# Designing an antibody against an anti-sigma F factor antagonist

The target is the anti-sigma F factor antagonist from Oscillospiraceae, possibly a single domain of it: MRMEYIGTTLVVKLEGEIDQSCAAEIRTDIDRAILLKNAKNLILDFAGVSFMDSSGIGVIIGRYKQMKARGGKTMIIRTQPQVDKILELSGLKKIMDCG

The starting design is an antibody Fv with heavy (HC) and light (LC) variable domains: VH: QVQLVQSGAEVKKPGSSVKVSCKASGGSYTLRTVGWVRQAPGQGLEWVGSVNTESGTTNYARKFQGRVTITADKSSNIAYMELTSLRFEDTAVYYCARVHHFGIAQESSGPSYKLRVWGQGTTVTVSS VL: QSALTQPPSASGSPGQSVTISCTGTYNDIGRYDAVSWYQQHAGKVPKLMIFEVSRRPSGVPDRFSGSKSGNTASLTVSGLQAEDEADYYCSSYVDSSNSFVFGGGTKLTVL

Folding the sequences together gives this model.
């Protein structure tokens, strides 16, 4: 399992191609893990993500709002160039740290 | 819910060819890698081959080598399977499916591709 | 030969558990966790029930479970219900050939 808790921070390692057909499953898995230990902060590790469409942006935004409502932060790390471009064009880099 | 939509049923004579199309419903869904699976009447599932819509790279099962051509039109987001020199035993339902790896990374295994999103199937009947 | 071997049929009464086997080679099943199971009701499109040997897609009941030992994968359906009557296919993604192999299918009958 590539989810880890570091204090109040949940770290999730995603991989593969994130699209409309799997977004709901990924959302459910992350939300369950947040609730399990009442995580306040979220790190999404994108090292293994080779493709993402607008449904993936929706997953990120939803988790950002959830963490913000709890007084916490959401961070995206280790994006590949094409995913990084999508994050820039979506405006997400203006509201959260991306690396 | 994402669905793949395939072209309609075909009735063909032996020796002719058939070309089946596969398109995503719901506009923004990118096909990426599309696979083709067939099922003859009363029989099991059989892998035909695949195409990567980005690179054009294909993979064909040995049984179909030389008779199948799988292509994709990236601009229209449509994949195609063409089978030539049709025989009676090619009578089957032909499915397209998204060849897909996704999820939370697994520590002990590499990518595991699966077929979750399927087309409705296209019946091809070869009859003289 | 790359075909996966399944029993042609299996049966159980409502509430029982049934296990369907799927045997291949080291390269087909043993080496990687790439086994999937598909359910197909008569006249319907196959539905993914298990992937990566033992994982369930969202929406699949937890009475469906999968496992692997050596070159044999297994699908277990516990608490058998009438709607579980269907054909079941195992498959594996074979990395060396970038392709899928399928079992011959198992017809599950609920008595």
């Amino acid at each position: 399992m590539r989810m880890e808790y570091i204090g109040t921070t949940l770290v999730v390692k995603l991989e593969g191609e994130i699209d409309q057909s799997c977004a709901a499953e990924i959302r459910t898995d992350i939300d369950r893990a947040i609730l399990l230990k009442n995580a306040k902060n979220l790190i999404l590790d994108f090292a293994g993500v080779s493709f993402m469409d607008s449904s993936g942006i929706g997953v990120i935004i939803g988790r950002y709002k959830q963490m913000k409502a709890r007084g916490g932060k959401t961070m995206i790390i280790r994006t590949q160039p094409q995913v990084d471009k999508i994050l820039e064009l979506s405006g997400l880099k203006k509201i959260m740290d991306c690396g | 819910q994402v669905q793949l939509v395939q072209s309609g049923a075909e009735v063909k004579k032996p020796g002719s060819s058939v070309k089946v199309s596969c398109k995503a419903s719901g506009g923004s869904y990118t096909l990426r890698t599309v696979g083709w699976v067939r099922q003859a009447p009363g029989q099991g599932l059989e892998w035909v081959g695949s195409v990567n819509t980005e690179s054009g790279t294909t993979n064909y099962a040995r049984k179909f080598q030389g008779r199948v051509t799988i292509t994709a039109d990236k601009s229209s987001n449509i994949a195609y399977m063409e089978l030539t020199s049709l025989r009676f035993e090619d009578t089957a339902v032909y499915y397209c499916a998204r060849v897909h790896h996704f999820g939370i990374a697994q520590e002990s295994s590499g990518p595991s591709y699966k077929l979750r999103v399927w087309g409705q199937g296209t019946t091809v009947t070869v009859s003289s | 030969q790359s075909a996966l071997t399944q029993p042609p049929s299996a049966s159980g009464s409502p509430g029982q558990s049934v296990t369907i086997s799927c045997t291949g080679t080291y390269n087909d099943i043993g080496r990687y966790d790439a086994v999937s199971w598909y359910q197909q009701h008569a006249g319907k499109v196959p539905k993914l029930m298990i992937f990566e040997v033992s994982r369930r897609p969202s929406g699949v009941p937890d009475r469906f479970s999968g496992s692997k030992s050596g070159n044999t994968a297994s699908l277990t359906v516990s608490g058998l219900q009438a709607e579980d009557e269907a054909d079941y296919y195992c498959s594996s993604y074979v990395d060396s050939s970038n392709s899928f192999v399928f079992g011959g299918g198992t017809k599950l009958t609920v008595l």

Numbering runs sequentially along each chain. Residues marked HC or LC are the antibody's, and all others are the target's.

The site includes a strand bearing Lys13 and Glu15, the acidic Glu17 and Asp19, a loop containing Ser21 and Cys22, and a helix bearing Glu25, Ile26 and Asp29. The starting antibody meets it mainly through CDR-H3 and CDR-H1. All structures and binding effects here are computational predictions, with no experimental measurements behind them.

## HC His101→Arg + LC Phe51→Arg

What happens when both positions become arginine? Predicted binding is greatly improved, and both changes are carried forward. HC Arg101 replaces a hydrogen bond to Glu15 with a salt bridge and keeps the backbone hydrogen bond to Glu17. In the framework, LC Phe51 only grazes Glu25, whereas LC Arg51 forms salt bridges with Glu25 and Asp29. Positive charge plausibly suits this acidic surface, though neither change is tested alone.

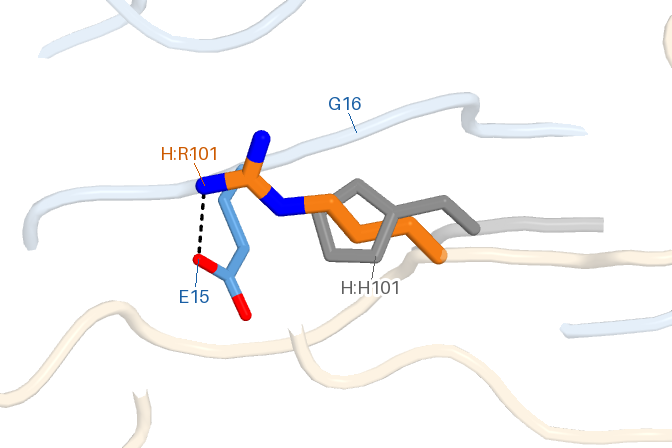
HC His101→Arg is shown near Glu15 and Gly16, with the old side chain gray, the new one orange and target residues blue. Throughout, dashed lines are the polar contacts of just the one model drawn; the text goes by what most predictions agree on, which may be fewer bonds.

## HC Arg116→Ser

How does serine fare near the end of CDR-H3? It is predicted to destabilize the complex greatly. HC Arg116 forms a salt bridge with Glu25 and hydrogen-bonds to the Ser21 backbone. Serine makes no lasting contact and the pose shifts, suggesting that arginine's reach and charge anchor the antibody.

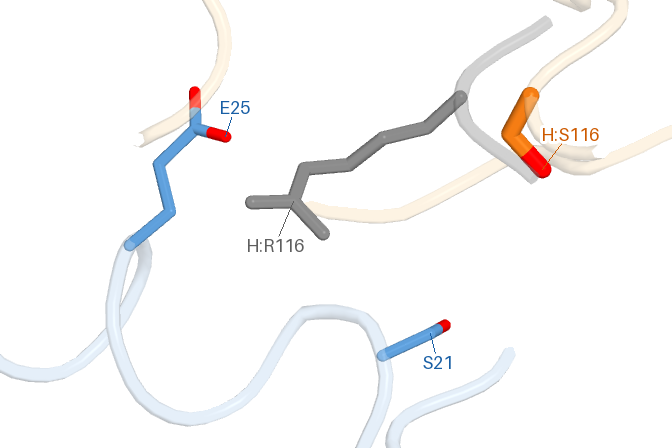
HC Arg116→Ser is shown with Ser21 and Glu25.

## HC Gly103→Asp + LC Arg55→Met

What follows from adding an acid to CDR-H3 and removing a base from CDR-L2? Predicted binding is sharply reduced. HC Asp103 keeps the backbone hydrogen bond to Glu15, but the pose shifts and HC Ala105 loses its backbone bond to Lys13. Neither residue at LC 55 steadily touches the target. Repulsion between HC Asp103 and nearby acids may contribute.

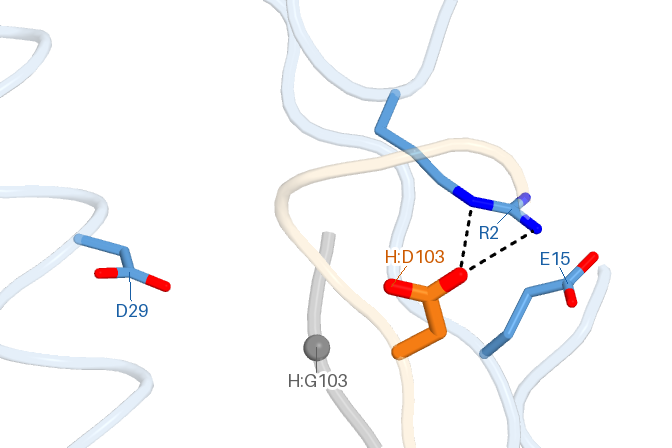
HC Gly103→Asp is shown with Arg2, Glu15 and Asp29.

## HC Gly103→Ala + LC Arg51→Asn

What do alanine and asparagine do here? They are predicted to destabilize the complex strongly. HC Ala103 retains the backbone bond to Glu15, while LC Asn51 gives up the salt bridges to Glu25 and Asp29. That loss is a plausible cause, but a cost of replacing glycine cannot be excluded.

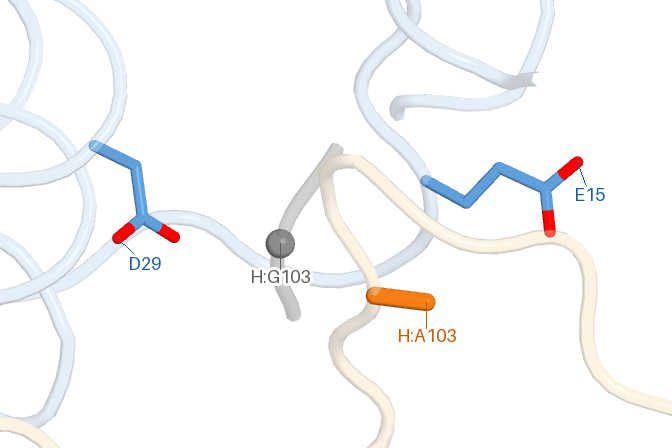
HC Gly103→Ala is shown with Glu15 and Asp29.

## HC Arg101→Thr + HC Arg116→Glu

What if these arginines become neutral and acidic, respectively? Predicted binding is much reduced, and no reliable pose emerges. The changes remove the partners of Glu15 and Glu25, and HC Glu116 would probably face a like charge.

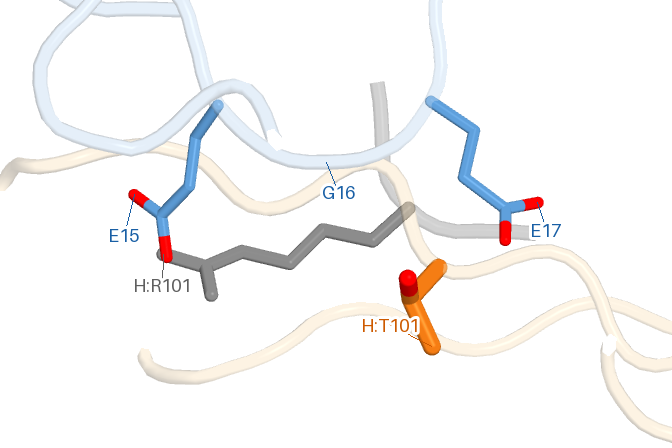
HC Arg101→Thr is shown with Glu15, Gly16 and Glu17.

## HC Phe102→Lys

How does lysine compare with the aromatic ring? It is predicted to destabilize the complex severely, leaving the antibody's placement uncertain. HC Phe102 rests against Cys22, Glu25 and Ile26. Despite the acids nearby, this spot appears to need nonpolar packing more than positive charge.

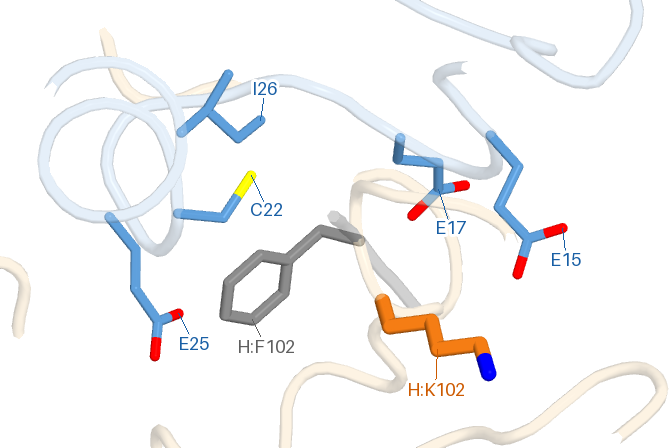
HC Phe102→Lys is shown with Cys22, Glu25, Ile26 and neighboring residues.

## HC Phe102→His + LC Pro57→Lys

What about a polar ring, paired with a lysine in CDR-L2? Predicted binding falls steeply. HC His102 still touches Cys22 and Ile26 and now hydrogen-bonds to Glu25, while LC Arg51 loses its bridge to Asp29. LC 57 only brushes Glu25 in either form. Histidine may cover the nonpolar patch less well, although the two changes cannot be separated.

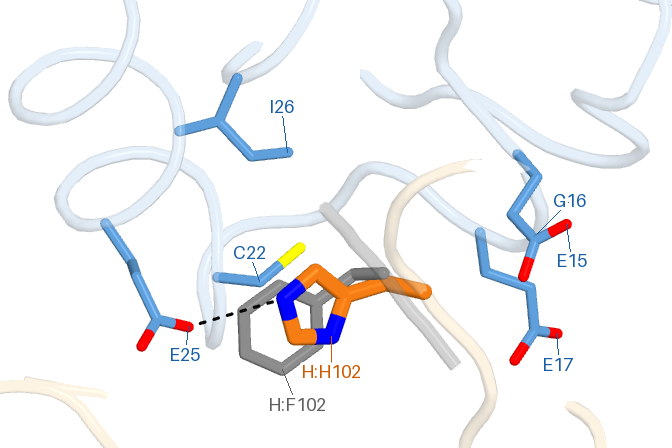
HC Phe102→His is shown with Cys22, Glu25, Ile26 and neighboring residues.

## HC Ile104→Tyr + HC Ala105→Glu

How do two larger side chains in CDR-H3 fare? They are predicted to stabilize the complex, and both are carried forward. HC Ile104 lies against Val12, Asp29 and Ile30. Tyrosine contacts Met3, Val12, Leu14 and Asp29 and adds a hydrogen bond to Asp29, which LC Arg51 no longer bridges. HC Glu105 keeps alanine's packing and backbone bond with Lys13. A ring with a polar tip seems suited to this mixed surface, but the gain belongs to the pair.

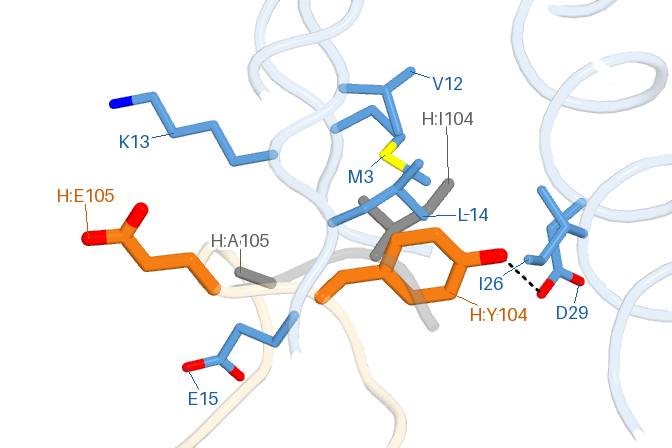
HC Ile104→Tyr + HC Ala105→Glu is shown with Met3, Val12, Lys13, Leu14 and Asp29.

## HC Val99→Trp + HC Glu107→Gln

What comes of adding bulk at one position and removing charge at another? Predicted binding is greatly reduced, with no dependable pose. HC Val99 scarcely reaches Glu17, and HC Glu107 lies against Arg2. Tryptophan might disturb the base of the loop, but the contacts do not establish a cause.

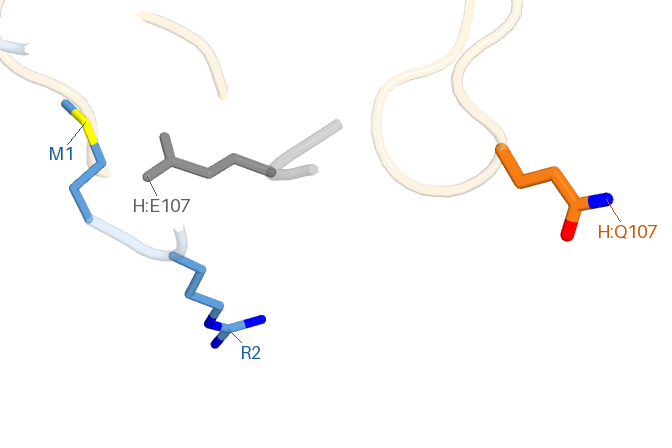
HC Glu107→Gln is laid onto the earlier design's pose, beside Met1 and Arg2.

## HC Gly103→Asn + HC Gln106→Lys

How does the complex respond to this pair? It is predicted to be much less stable. HC Asn103 adds hydrogen bonds to Met1 and Glu15, but HC Lys106 loses glutamine's bonds to the backbone of Val11 and Lys13. HC Tyr104 also leaves Met3. The loop may fit less well, and lysine may be repelled by Arg2 and Lys13.

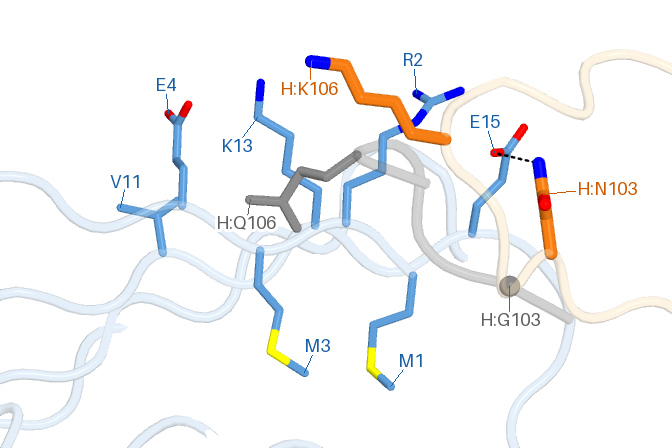
HC Gly103→Asn + HC Gln106→Lys is shown with Met1, Arg2, Val11, Lys13 and Glu15.

## HC Arg101→His + HC Gln106→Val

What does restoring histidine do alongside a new valine? Predicted binding is essentially unchanged, and the best design so far stays in place. HC His101 hydrogen-bonds to Glu15 instead of forming a salt bridge, while HC Val106 keeps only the contact with Arg2. Unless the effects cancel, neither that salt bridge nor glutamine's hydrogen bonds appear essential.

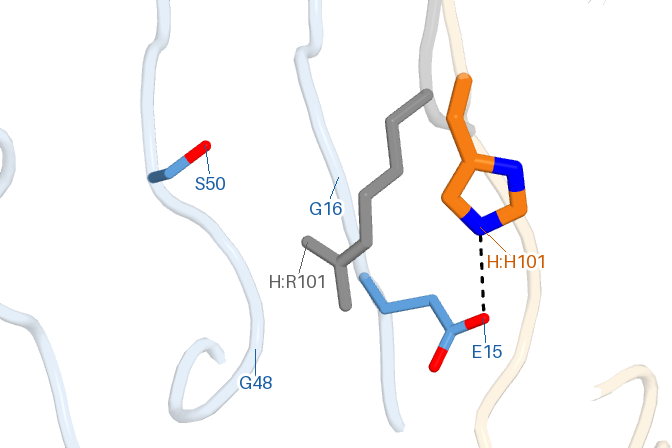
HC Arg101→His is shown with Glu15, Gly16, Gly48 and Ser50.

## HC Arg32→Thr + HC Phe102→Ala

What happens when both side chains shrink? Predicted binding is drastically reduced, and the pose cannot be assigned with confidence. The variant removes the arginine that bridges to Glu17 and leans on target Phe51, along with the ring covering Cys22 and Ile26. Either loss could be responsible.

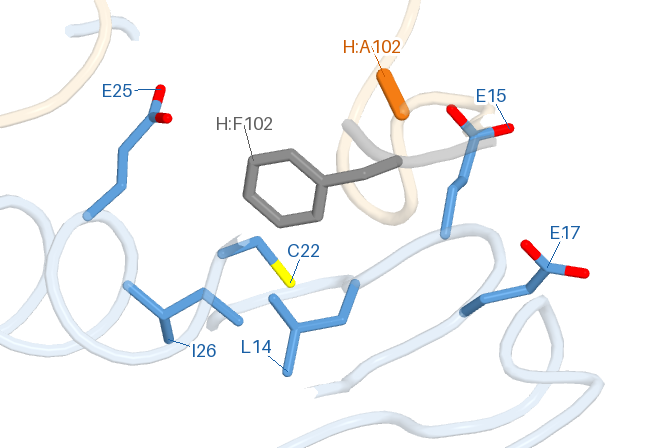
HC Phe102→Ala is laid onto the earlier design's pose, near Cys22, Glu25 and Ile26.

## HC Val99→Trp + HC Gly103→Ile

How does the tryptophan fare with isoleucine as its partner? The pair is predicted to destabilize the complex greatly, and no trustworthy pose results. HC Gly103 bonds to Glu15 backbone to backbone, where a branched side chain may be hard to fit. The tryptophan could equally be at fault.

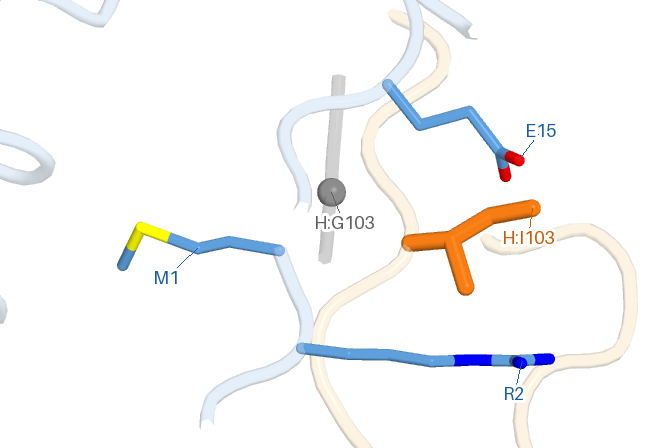
HC Gly103→Ile is shown with Met1, Arg2 and Glu15.

## HC Tyr104→Leu

What is the effect of an aliphatic side chain here? Predicted binding is strongly reduced. Leucine only skims Arg2 and Asp29, losing tyrosine's hydrogen bond and its packing with Met3, Val12 and Leu14. HC Glu105 also lets go of Lys13, suggesting that tyrosine helps seat the neighboring backbone.

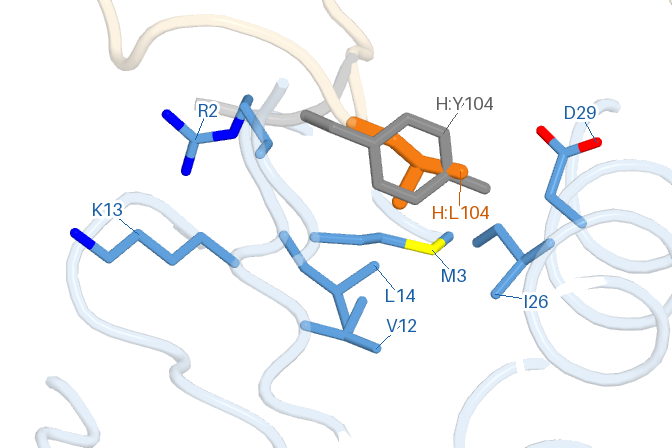
HC Tyr104→Leu is shown with Arg2, Met3, Val12, Leu14 and Asp29.

## HC Ser108→Asp

What does an acid do further along CDR-H3? Predicted binding is improved, and the change is carried forward. Serine's hydrogen bond to Glu15 disappears, aspartate finds no persistent target partner, and HC Phe102 stops packing against Glu25. These contacts do not explain the gain.

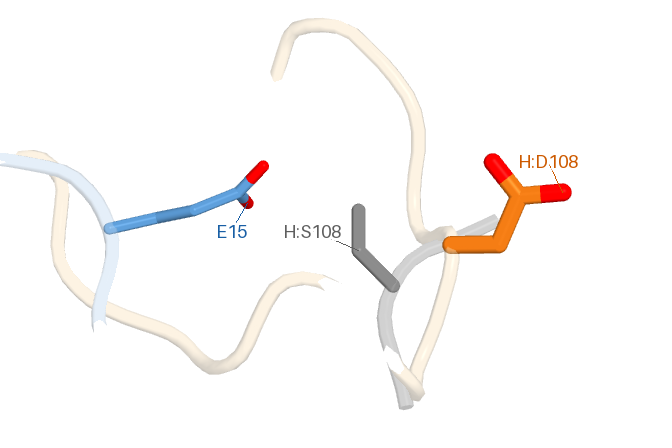
HC Ser108→Asp is shown with Glu15.

## HC Tyr104→Phe

What happens without tyrosine's hydroxyl? The complex is predicted to be greatly destabilized. Phenylalanine lies against Arg2 rather than Met3, Val12, Leu14 and Asp29, and HC Gln106 loses its hold on Val11 and Lys13. The hydroxyl's bond to Asp29 probably keeps the ring in position.

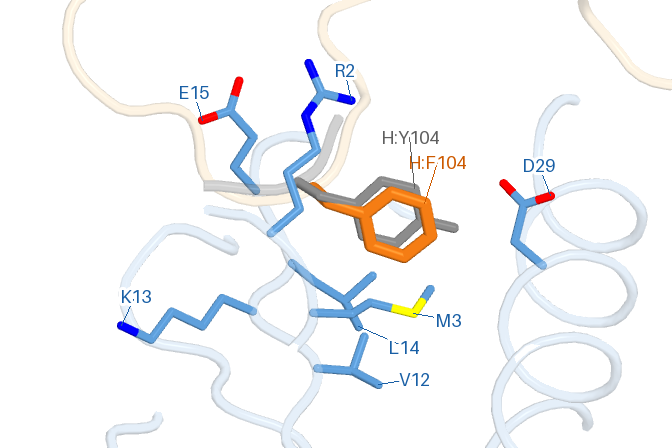
HC Tyr104→Phe is shown with Arg2, Met3, Val12, Leu14 and Asp29.

## HC Arg101→Asp + HC Arg116→Tyr

How do an acid and an aromatic compare with these arginines? Predicted binding drops sharply. HC Asp101 keeps the backbone bond to Glu17 and HC Tyr116 still touches Ser21, but the salt bridges to Glu15 and Glu25 vanish. HC Gly103 also loses its bond to Glu15, perhaps because aspartate repels that residue.

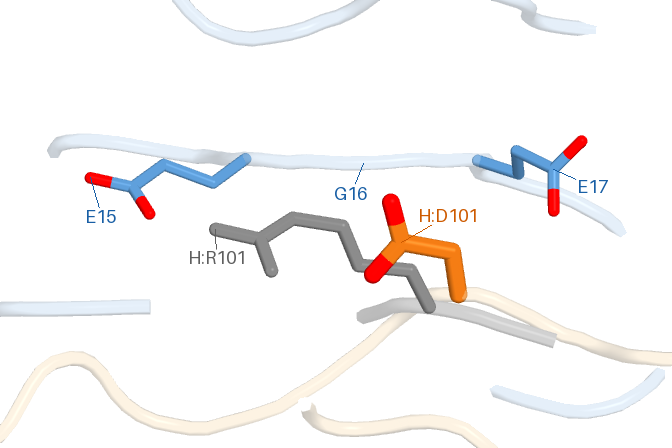
HC Arg101→Asp is shown with Glu15, Gly16 and Glu17.

## HC Tyr29→Leu + LC Arg56→Lys

What results from these changes in CDR-H1 and CDR-L2? They are predicted to destabilize the complex substantially. HC Leu29 touches Asp19 but lacks tyrosine's hydrogen bond to it, and HC Thr30 loses contact with target Phe51. LC 56 is marginal to Glu25 either way, so the tyrosine is the likelier, though unproven, cause.

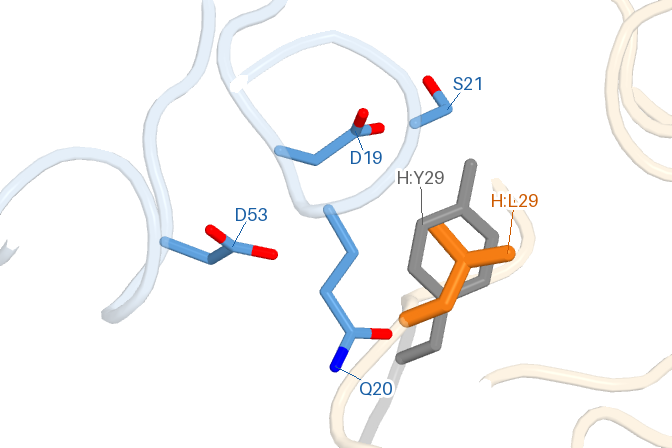
HC Tyr29→Leu is shown with Asp19, Gln20, Ser21 and Asp53.

## The resulting design

The best design overall carries HC His101→Arg + HC Ile104→Tyr + HC Ala105→Glu + HC Ser108→Asp + LC Phe51→Arg. Its predicted binding is greatly improved over the start, and its interface is modelled with confidence.

Its sequence is: VH: QVQLVQSGAEVKKPGSSVKVSCKASGGSYTLRTVGWVRQAPGQGLEWVGSVNTESGTTNYARKFQGRVTITADKSSNIAYMELTSLRFEDTAVYYCARVHRFGYEQEDSGPSYKLRVWGQGTTVTVSS VL: QSALTQPPSASGSPGQSVTISCTGTYNDIGRYDAVSWYQQHAGKVPKLMIREVSRRPSGVPDRFSGSKSGNTASLTVSGLQAEDEADYYCSSYVDSSNSFVFGGGTKLTVL

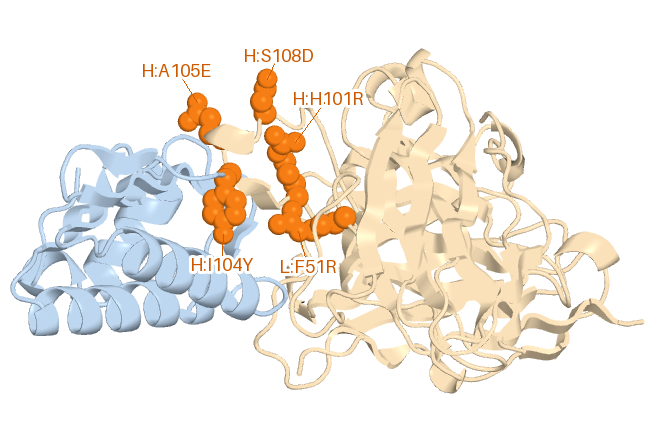
The whole final complex is shown with the target pale blue, the antibody pale orange and the side chains that differ from the start as orange spheres.

## What this target wants from a binder

The predictions favor a CDR-H3 that pairs its backbone with Lys13, Glu15 and Glu17, flanked by basic side chains facing the target's acids. Single changes give the clearest support to HC Arg116 at Glu25, a nonpolar ring at HC 102 over Cys22 and Ile26, and HC Tyr104, whose ring packs against Met3, Val12 and Leu14 and whose hydroxyl can reach Asp29. Aspartate is also favored at HC 108, for unclear reasons.

Paired changes suggest keeping LC Arg51 near Glu25, HC Arg32 at Glu17, HC Tyr29 at Asp19, and arginine or histidine at HC 101 beside Glu15. In the final model, HC Arg98 also bridges to Glu17 and Asp19, and HC Glu105 bridges to Arg78, although it sits near the like-charged Asp45.

The predictions argue against lysine at HC 102, losing the hydroxyl at HC 104 and removing arginine at HC 116. With less certainty, they also disfavor an acid at HC 101, tryptophan at HC 99 and replacing HC Gly103.